The target is arsenate reductase from Ignatzschineria.

Target sequence: MIVYGIKNCDTMKKAFTWLDNHKIDYQFQDYRNPPLPAETLLELIDKIGLDQLVNKRSTSWRALSESEKKSVMERSEAVAILQAHPTLIKRPVVVTADQAFVGFSDALYSETFLK

Starting nanobody, numbered sequentially rather than by an antibody scheme: QVQLVESGGGLVQPGGSLRLSCAASGFTLEEHTMNWVRQPPGKGLEWVSGIEADDGGATYADSVEGRFTIIRDNDKKMVYLQMTSLKTEDTAVYYCAREDLSKDSGDDSTLIVEGQGTQVTVSS

A model of the two together, with the target as the first chain:
Amino acid sequence: MIVYGIKNCDTMKKAFTWLDNHKIDYQFQDYRNPPLPAETLLELIDKIGLDQLVNKRSTSWRALSESEKKSVMERSEAVAILQAHPTLIKRPVVVTADQAFVGFSDALYSETFLK
Amino acid sequence: QVQLVESGGGLVQPGGSLRLSCAASGFTLEEHTMNWVRQPPGKGLEWVSGIEADDGGATYADSVEGRFTIIRDNDKKMVYLQMTSLKTEDTAVYYCAREDLSKDSGDDSTLIVEGQGTQVTVSS
């Protein structure tokens, strides 16, 4: 299981604490340095969807031009923008053997990992 | 308890400078994305600038880019907005805000303010 995001972020630390407390193994990968490869981003886009994957409340989103905001929501154009502005990607991104999803809550993780 | 206390506003001439301060308590500042937002007279909240968690970079609205600088001092628990080349359209109440993903409803216009704000008036 891989967890993508920013290690020193409040939401990420909550997710790590929850996984550690429940003895669930994972590998963490920072999605800024280096930015995720195009292949990985396309897989996340296909499994999660751009409407779920892109954080429209982020400072990176607010700084995008109107043209860029349209382009990042199109599969064919999204990869270059997400590589240039990795913090557009919601966090955590979790990839397991059979699913991928974004965000953290106790309810989401309990439903996902404890059932 | 989370608290954000803004200060440093005042009356300034066009072309002048001010530095706004935001004192943060009740949370670990570097672990959060922090923003400045403003409310011009008779208008809604407008995003000004942000700084990502883990020193992940600063962003600015087009209207302030090149004139304003957002600064975070994790040791002092402070966020600053250094404003230069001020214009009359910069007149507003300025707020320091956290990005709170737990309240994400998919509405990208929603901003959450927690402080009282500080008034900036740019007038000749």

Nothing here is measured; all structures and outcomes are computed predictions.

## Variant 1: G50T, L111Y

Status of G50T with L111Y: predicted affinity is greatly diminished versus the start. Originally, binder G50 grazes target T59 and binder L111 rests on target R62. The variant cannot be placed reliably. Both substitutions add bulk, so crowding is plausible, but neither is isolated. The start remains the working design.

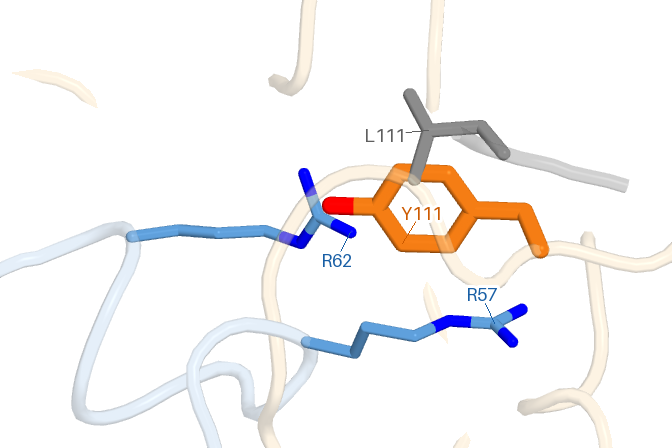
L111Y, laid onto the earlier pose, with the old side chain gray, the new one orange and target R57 and R62 blue. Each close-up shows one of several predicted models, with close polar atoms joined by dashes; the text follows the consensus of the predictions, so the two can differ.

## Variant 2: T33I

For T33I, the prediction is that binding improves. Either side chain only brushes target T59 and R91. Binder E52 gains packing against target I6 and loses its hydrogen bond to target T59, so the benefit may be indirect. I33 enters the working design.

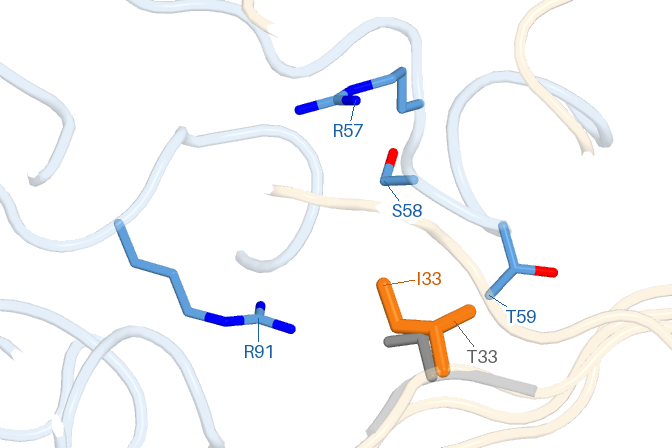
T33I with target R57, S58, T59 and R91.

## Variant 3: E30S, D108E

Modelled binding after E30S and D108E deteriorates. Shortening binder residue 30 costs its hydrogen bond to target N8, while the longer acid at 108 merely trades a faint contact with target K56 for one with R57. The lost bond may matter, though the two effects are not separated. Neither substitution is kept.

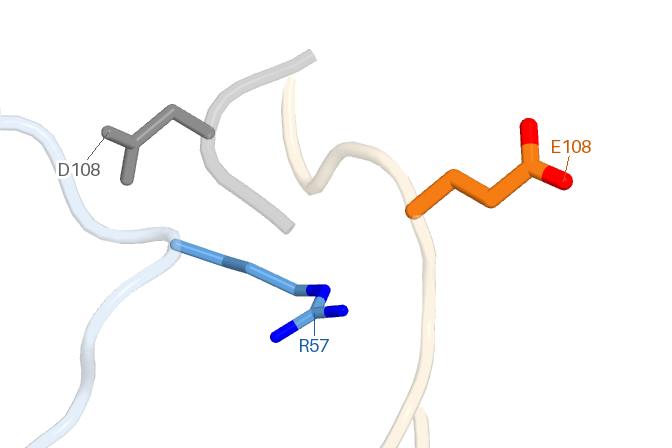
D108E near target R57, with the old binder laid onto the new pose.

## Variant 4: E52F

With E52F, predicted affinity falls sharply. Binder E52 lies against target I6 and T87 and forms a salt bridge with R91; the variant has no dependable pose. A bulky, uncharged ring cannot replace that charge pairing, which probably explains the loss. E52 stays.

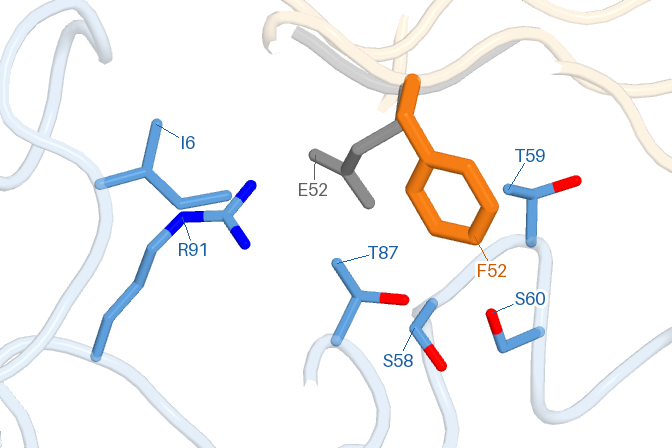
E52F, laid onto the earlier pose, with target I6, T59, T87 and R91.

## Variant 5: D107T

Status of D107T: computed affinity is about unchanged. Binder residue 107 exchanges a glancing contact with target R57 for one with K90. Elsewhere, gains and losses may cancel: binder S105 and S109 add hydrogen bonds to the target's V102 backbone and N55, respectively, while binder E99 loses its salt bridge to target R62. The working design keeps D107.

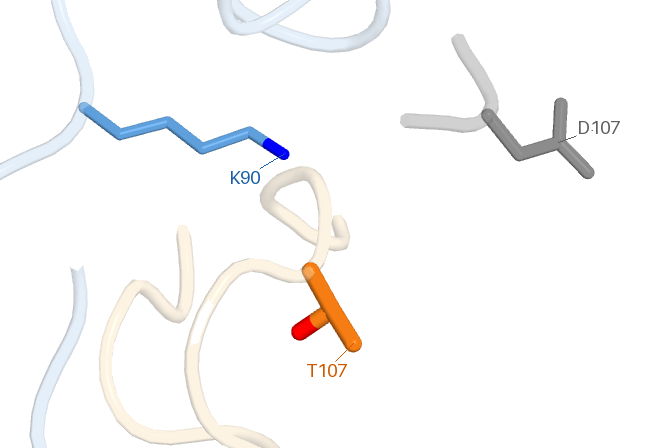
D107T near target K90, with the old binder laid onto the new pose.

## Variant 6: T59H, L101H

For T59H with L101H, the prediction is that binding worsens. Binder T59 makes hydrogen bonds to target T59, including its backbone; histidine lies against target T59, S60 and A63 without them. Binder H101 gains a backbone hydrogen bond to target T11, but binder E31, E52 and T110 lose some packing. The small hydroxyl at 59 may fit better, although either substitution could be responsible. Both are dropped.

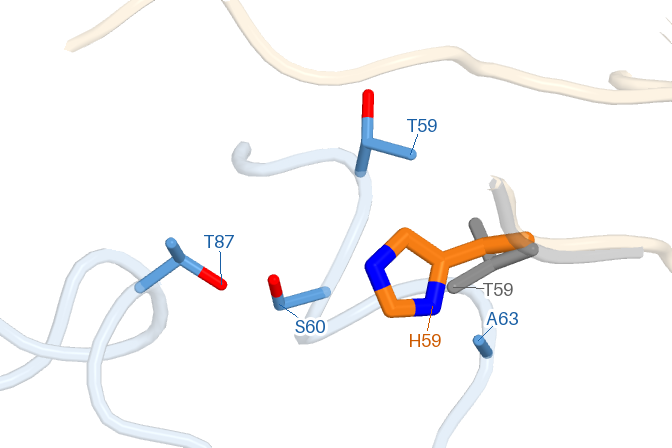
T59H with target T59, S60, A63 and T87.

## Variant 7: E31L, E52H, D54N, D100Y

Modelled binding after E31L, E52H, D54N and D100Y deteriorates severely. Binder E31, E52 and D54 form salt bridges with target K13, R91 and R32, respectively, while D100 has no stable contact. Without these four acids, no credible complex emerges. Lost charge complementarity is the likely cause, and the working design is unchanged.

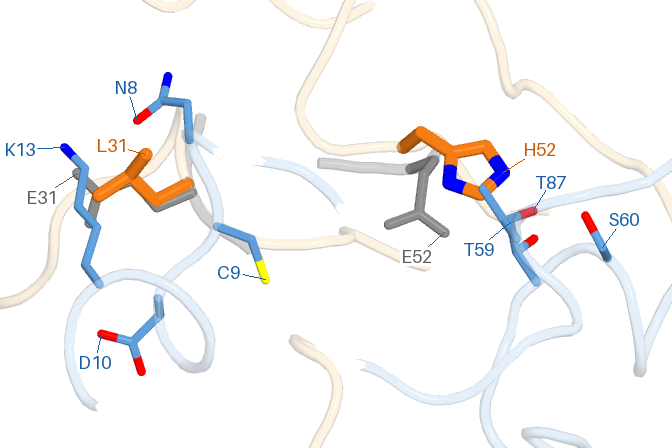
E31L and E52H, laid onto the earlier pose, with target D10, K13, T59 and T87.

## Variant 8: S105T, G106Y, S109R, T110D

With S105T, G106Y, S109R and T110D, predicted affinity rises. Binder Y106 lies against target N55 and K90, offering a broad surface where glycine made no lasting contact. Binder T105 skims target R57, R109 stays unengaged, and D110 gives up threonine's packing on R57. Binder E99 gains a salt bridge to that arginine, while L111 loses packing on target R62. The tyrosine is a plausible contributor but is not isolated. All four are carried forward.

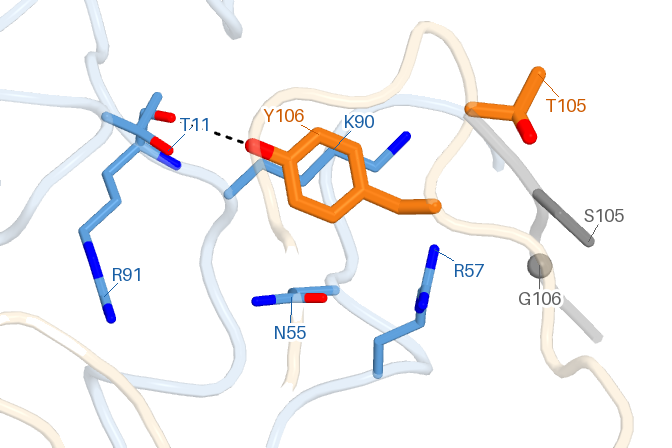
G106Y and S105T with target N55, R57, K90 and R91, the old binder laid onto the new pose.

## Variant 9: L29F, E30S, K103S, R109M

Status of L29F, E30S, K103S and R109M: expected affinity is far below that of the working design. Beforehand, binder E30 hydrogen-bonds to target N8, binder K103 sits near the like-charged target R57, and binder L29 and R109 make no persistent contact. The variant's placement is too uncertain for contacts to explain the drop. The set is discarded.

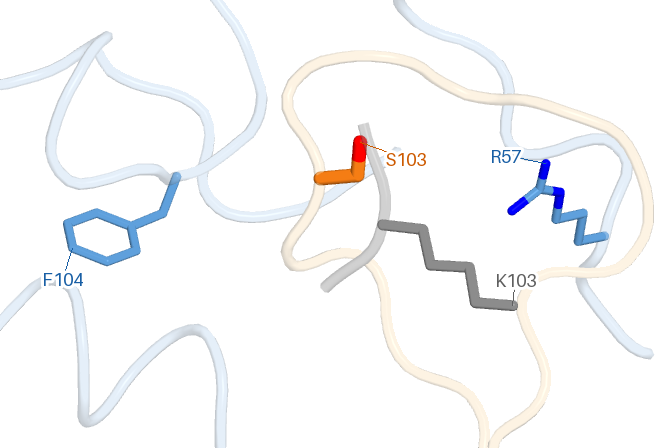
K103S with target R57 and F104.

## Variant 10: D100E

For D100E, the prediction is that binding worsens greatly. Binder D100 only grazes target R57, yet one added methylene leaves no trustworthy pose. The contacts do not explain this; aspartate may help shape the binder's long loop. D100 stays.

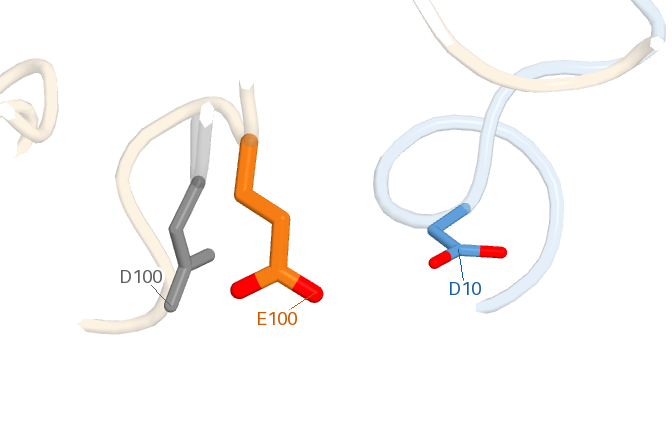
D100E with target D10.

## Variant 11: E30S, Y106D, D108E, I112V

Modelled binding after E30S, Y106D, D108E and I112V remains comparable. Binder S30 keeps the hydrogen bond to target N8 here. Binder D106 replaces tyrosine's packing with a salt bridge to target K90 and contact with K56. Binder E108 keeps its hold on target W61, adding a backbone hydrogen bond to R62 and a salt bridge to K69. Binder residue 112 stays unengaged. The extra charge pairs bring no evident net gain, and nothing is adopted.

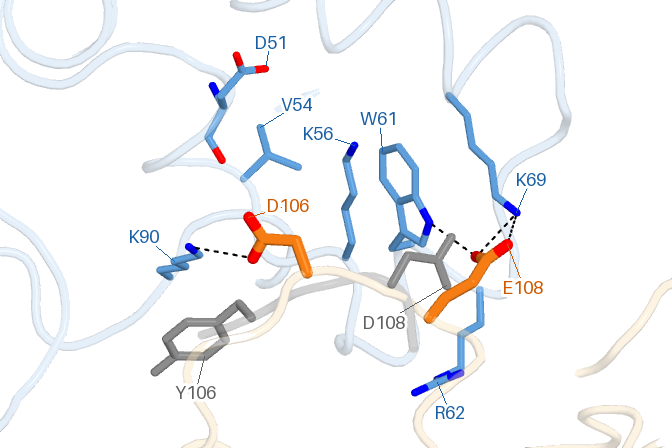
D108E and Y106D with target K56, W61, R62, K69 and K90.

## Variant 12: D108Y

With D108Y, predicted affinity falls. Binder D108 touches and hydrogen-bonds to target W61, whereas tyrosine rests on target R62. New contacts from binder D54, T105 and Y106 do not compensate. An acid probably suits this basic neighborhood better, and D108 is retained.

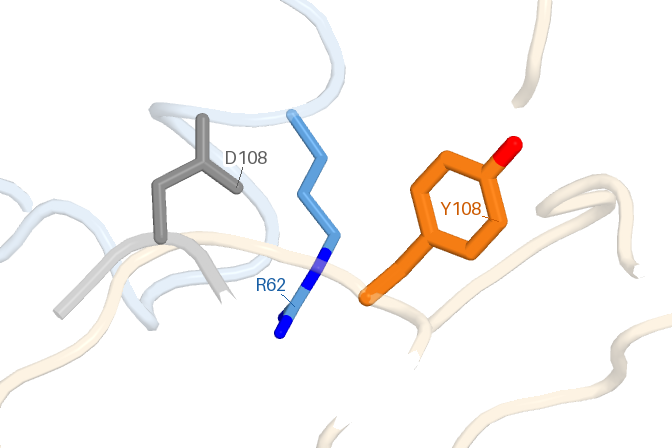
D108Y near target R62, with the old binder laid onto the new pose.

## Variant 13: T28D, K103S, T105D, Y106D

Status of T28D, K103S, T105D and Y106D: computed affinity is greatly diminished. In the working design, T28 is unengaged, K103 and T105 lie near target R57, and Y106 covers target N55 and K90. The variant has no reliable pose, so the cause is unresolved, but extra negative charge is evidently not always helpful. None is kept.

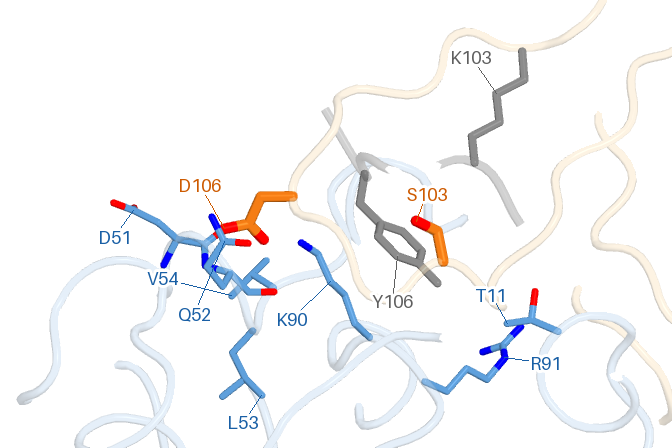
Y106D and K103S, laid onto the earlier pose, with target T11, D51, K90 and R91.

## Variant 14: T105S

For T105S, the prediction is that binding holds. Binder residue 105 goes from brushing target R57 to making a backbone hydrogen bond with it. Threonine's methyl group appears to matter little. The working design keeps T105.

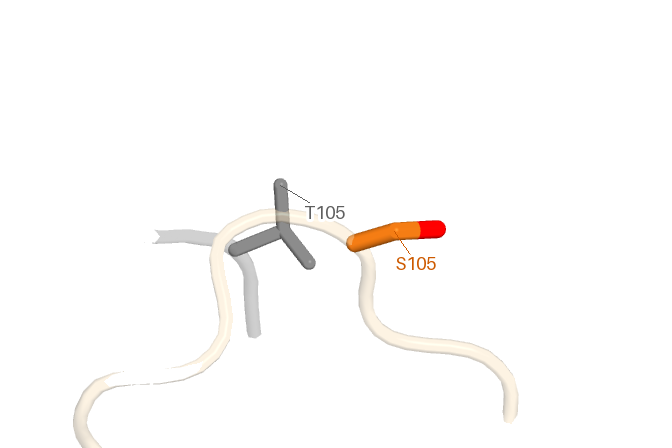
T105S, with no target residue close enough to draw.

## Variant 15: K103S, R109S

Modelled binding after K103S and R109S improves. Binder residue 103 no longer holds a positive charge near target R57 and settles against target G103. Binder S109, unlike the arginine, meets target K56 and makes a backbone hydrogen bond to R62. Binder D107 gains a salt bridge with target K90, and binder D108 trades its hydrogen bond to target W61 for a salt bridge and backbone hydrogen bond with R57. Removing two long cations plausibly helps the loop fit this basic surface. Both are carried forward.

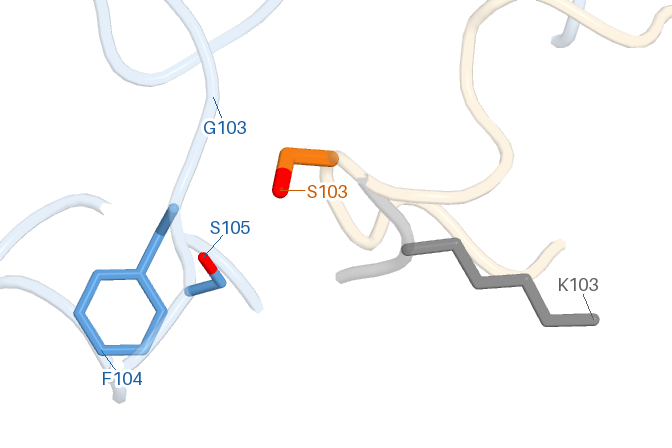
K103S with target G103, F104 and S105, the old binder laid onto the new pose.

## Variant 16: L111Q

With L111Q, predicted affinity falls steeply. Binder L111 lightly touches target R62; glutamine has no stable contact. Binder E52 and T59 lose packing on target I6 and T59, respectively, and binder E99 exchanges its salt bridge with target R57 for a hydrogen bond to the S58 backbone. Such scattered changes suggest that leucine supports the loop's shape. L111 stays.

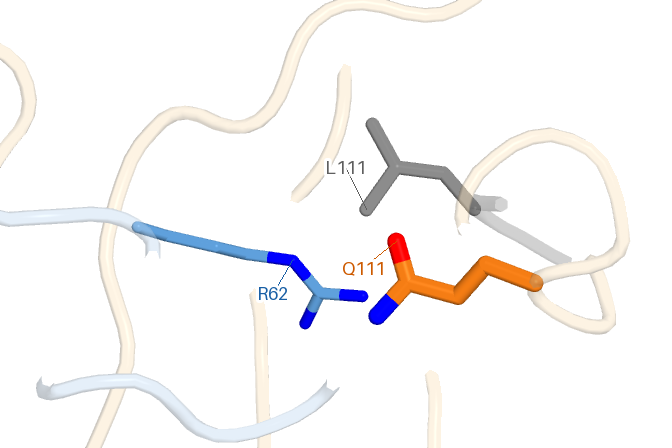
L111Q with target R62.

## The best design

Variant 15 is the best overall, with predicted binding far better than the start. It carries T33I, K103S, S105T, G106Y and T110D, with position 109 back at serine.

Final sequence: QVQLVESGGGLVQPGGSLRLSCAASGFTLEEHIMNWVRQPPGKGLEWVSGIEADDGGATYADSVEGRFTIIRDNDKKMVYLQMTSLKTEDTAVYYCAREDLSSDTYDDSDLIVEGQGTQVTVSS

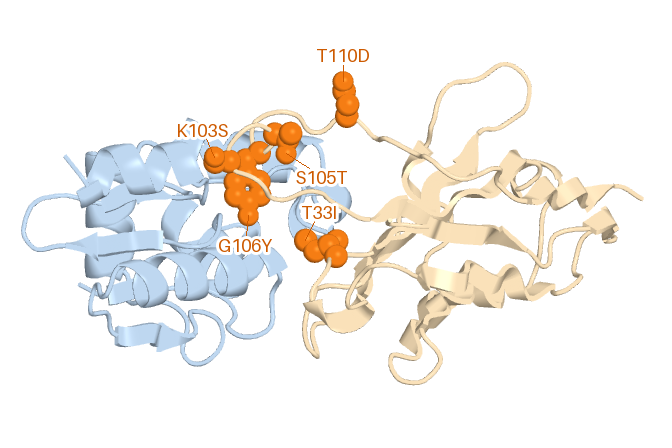
The final complex, target pale blue and binder pale orange, with side chains that differ from the start as orange spheres.

## What this target wants

The predictions favor well-placed acids facing the target's basic residues: binder E31 with target K13, E52 with R91, D54 with R32, E99 with R57 and R62, D107 with K90, and D108 with R57. Single substitutions support E52 and D108 most directly, while D107 is replaceable in an earlier design that lacks its salt bridge.

Around these, they favor aromatic packing from binder W47 on target R62 and A63 and from binder Y106 on target N55 and K90, although aspartate at 106 is tolerated in one combination. Small hydroxyl side chains suit binder positions 59, 103, 105 and 109, and isoleucine suits 33. Context matters, since S103 also appears in two much weaker variants.

The predictions disfavor aromatic replacements for binder E52 or D108, removing several acids together, and cations at both 103 and 109. They also favor preserving binder D100 and L111, where substitutions are costly despite little direct contact.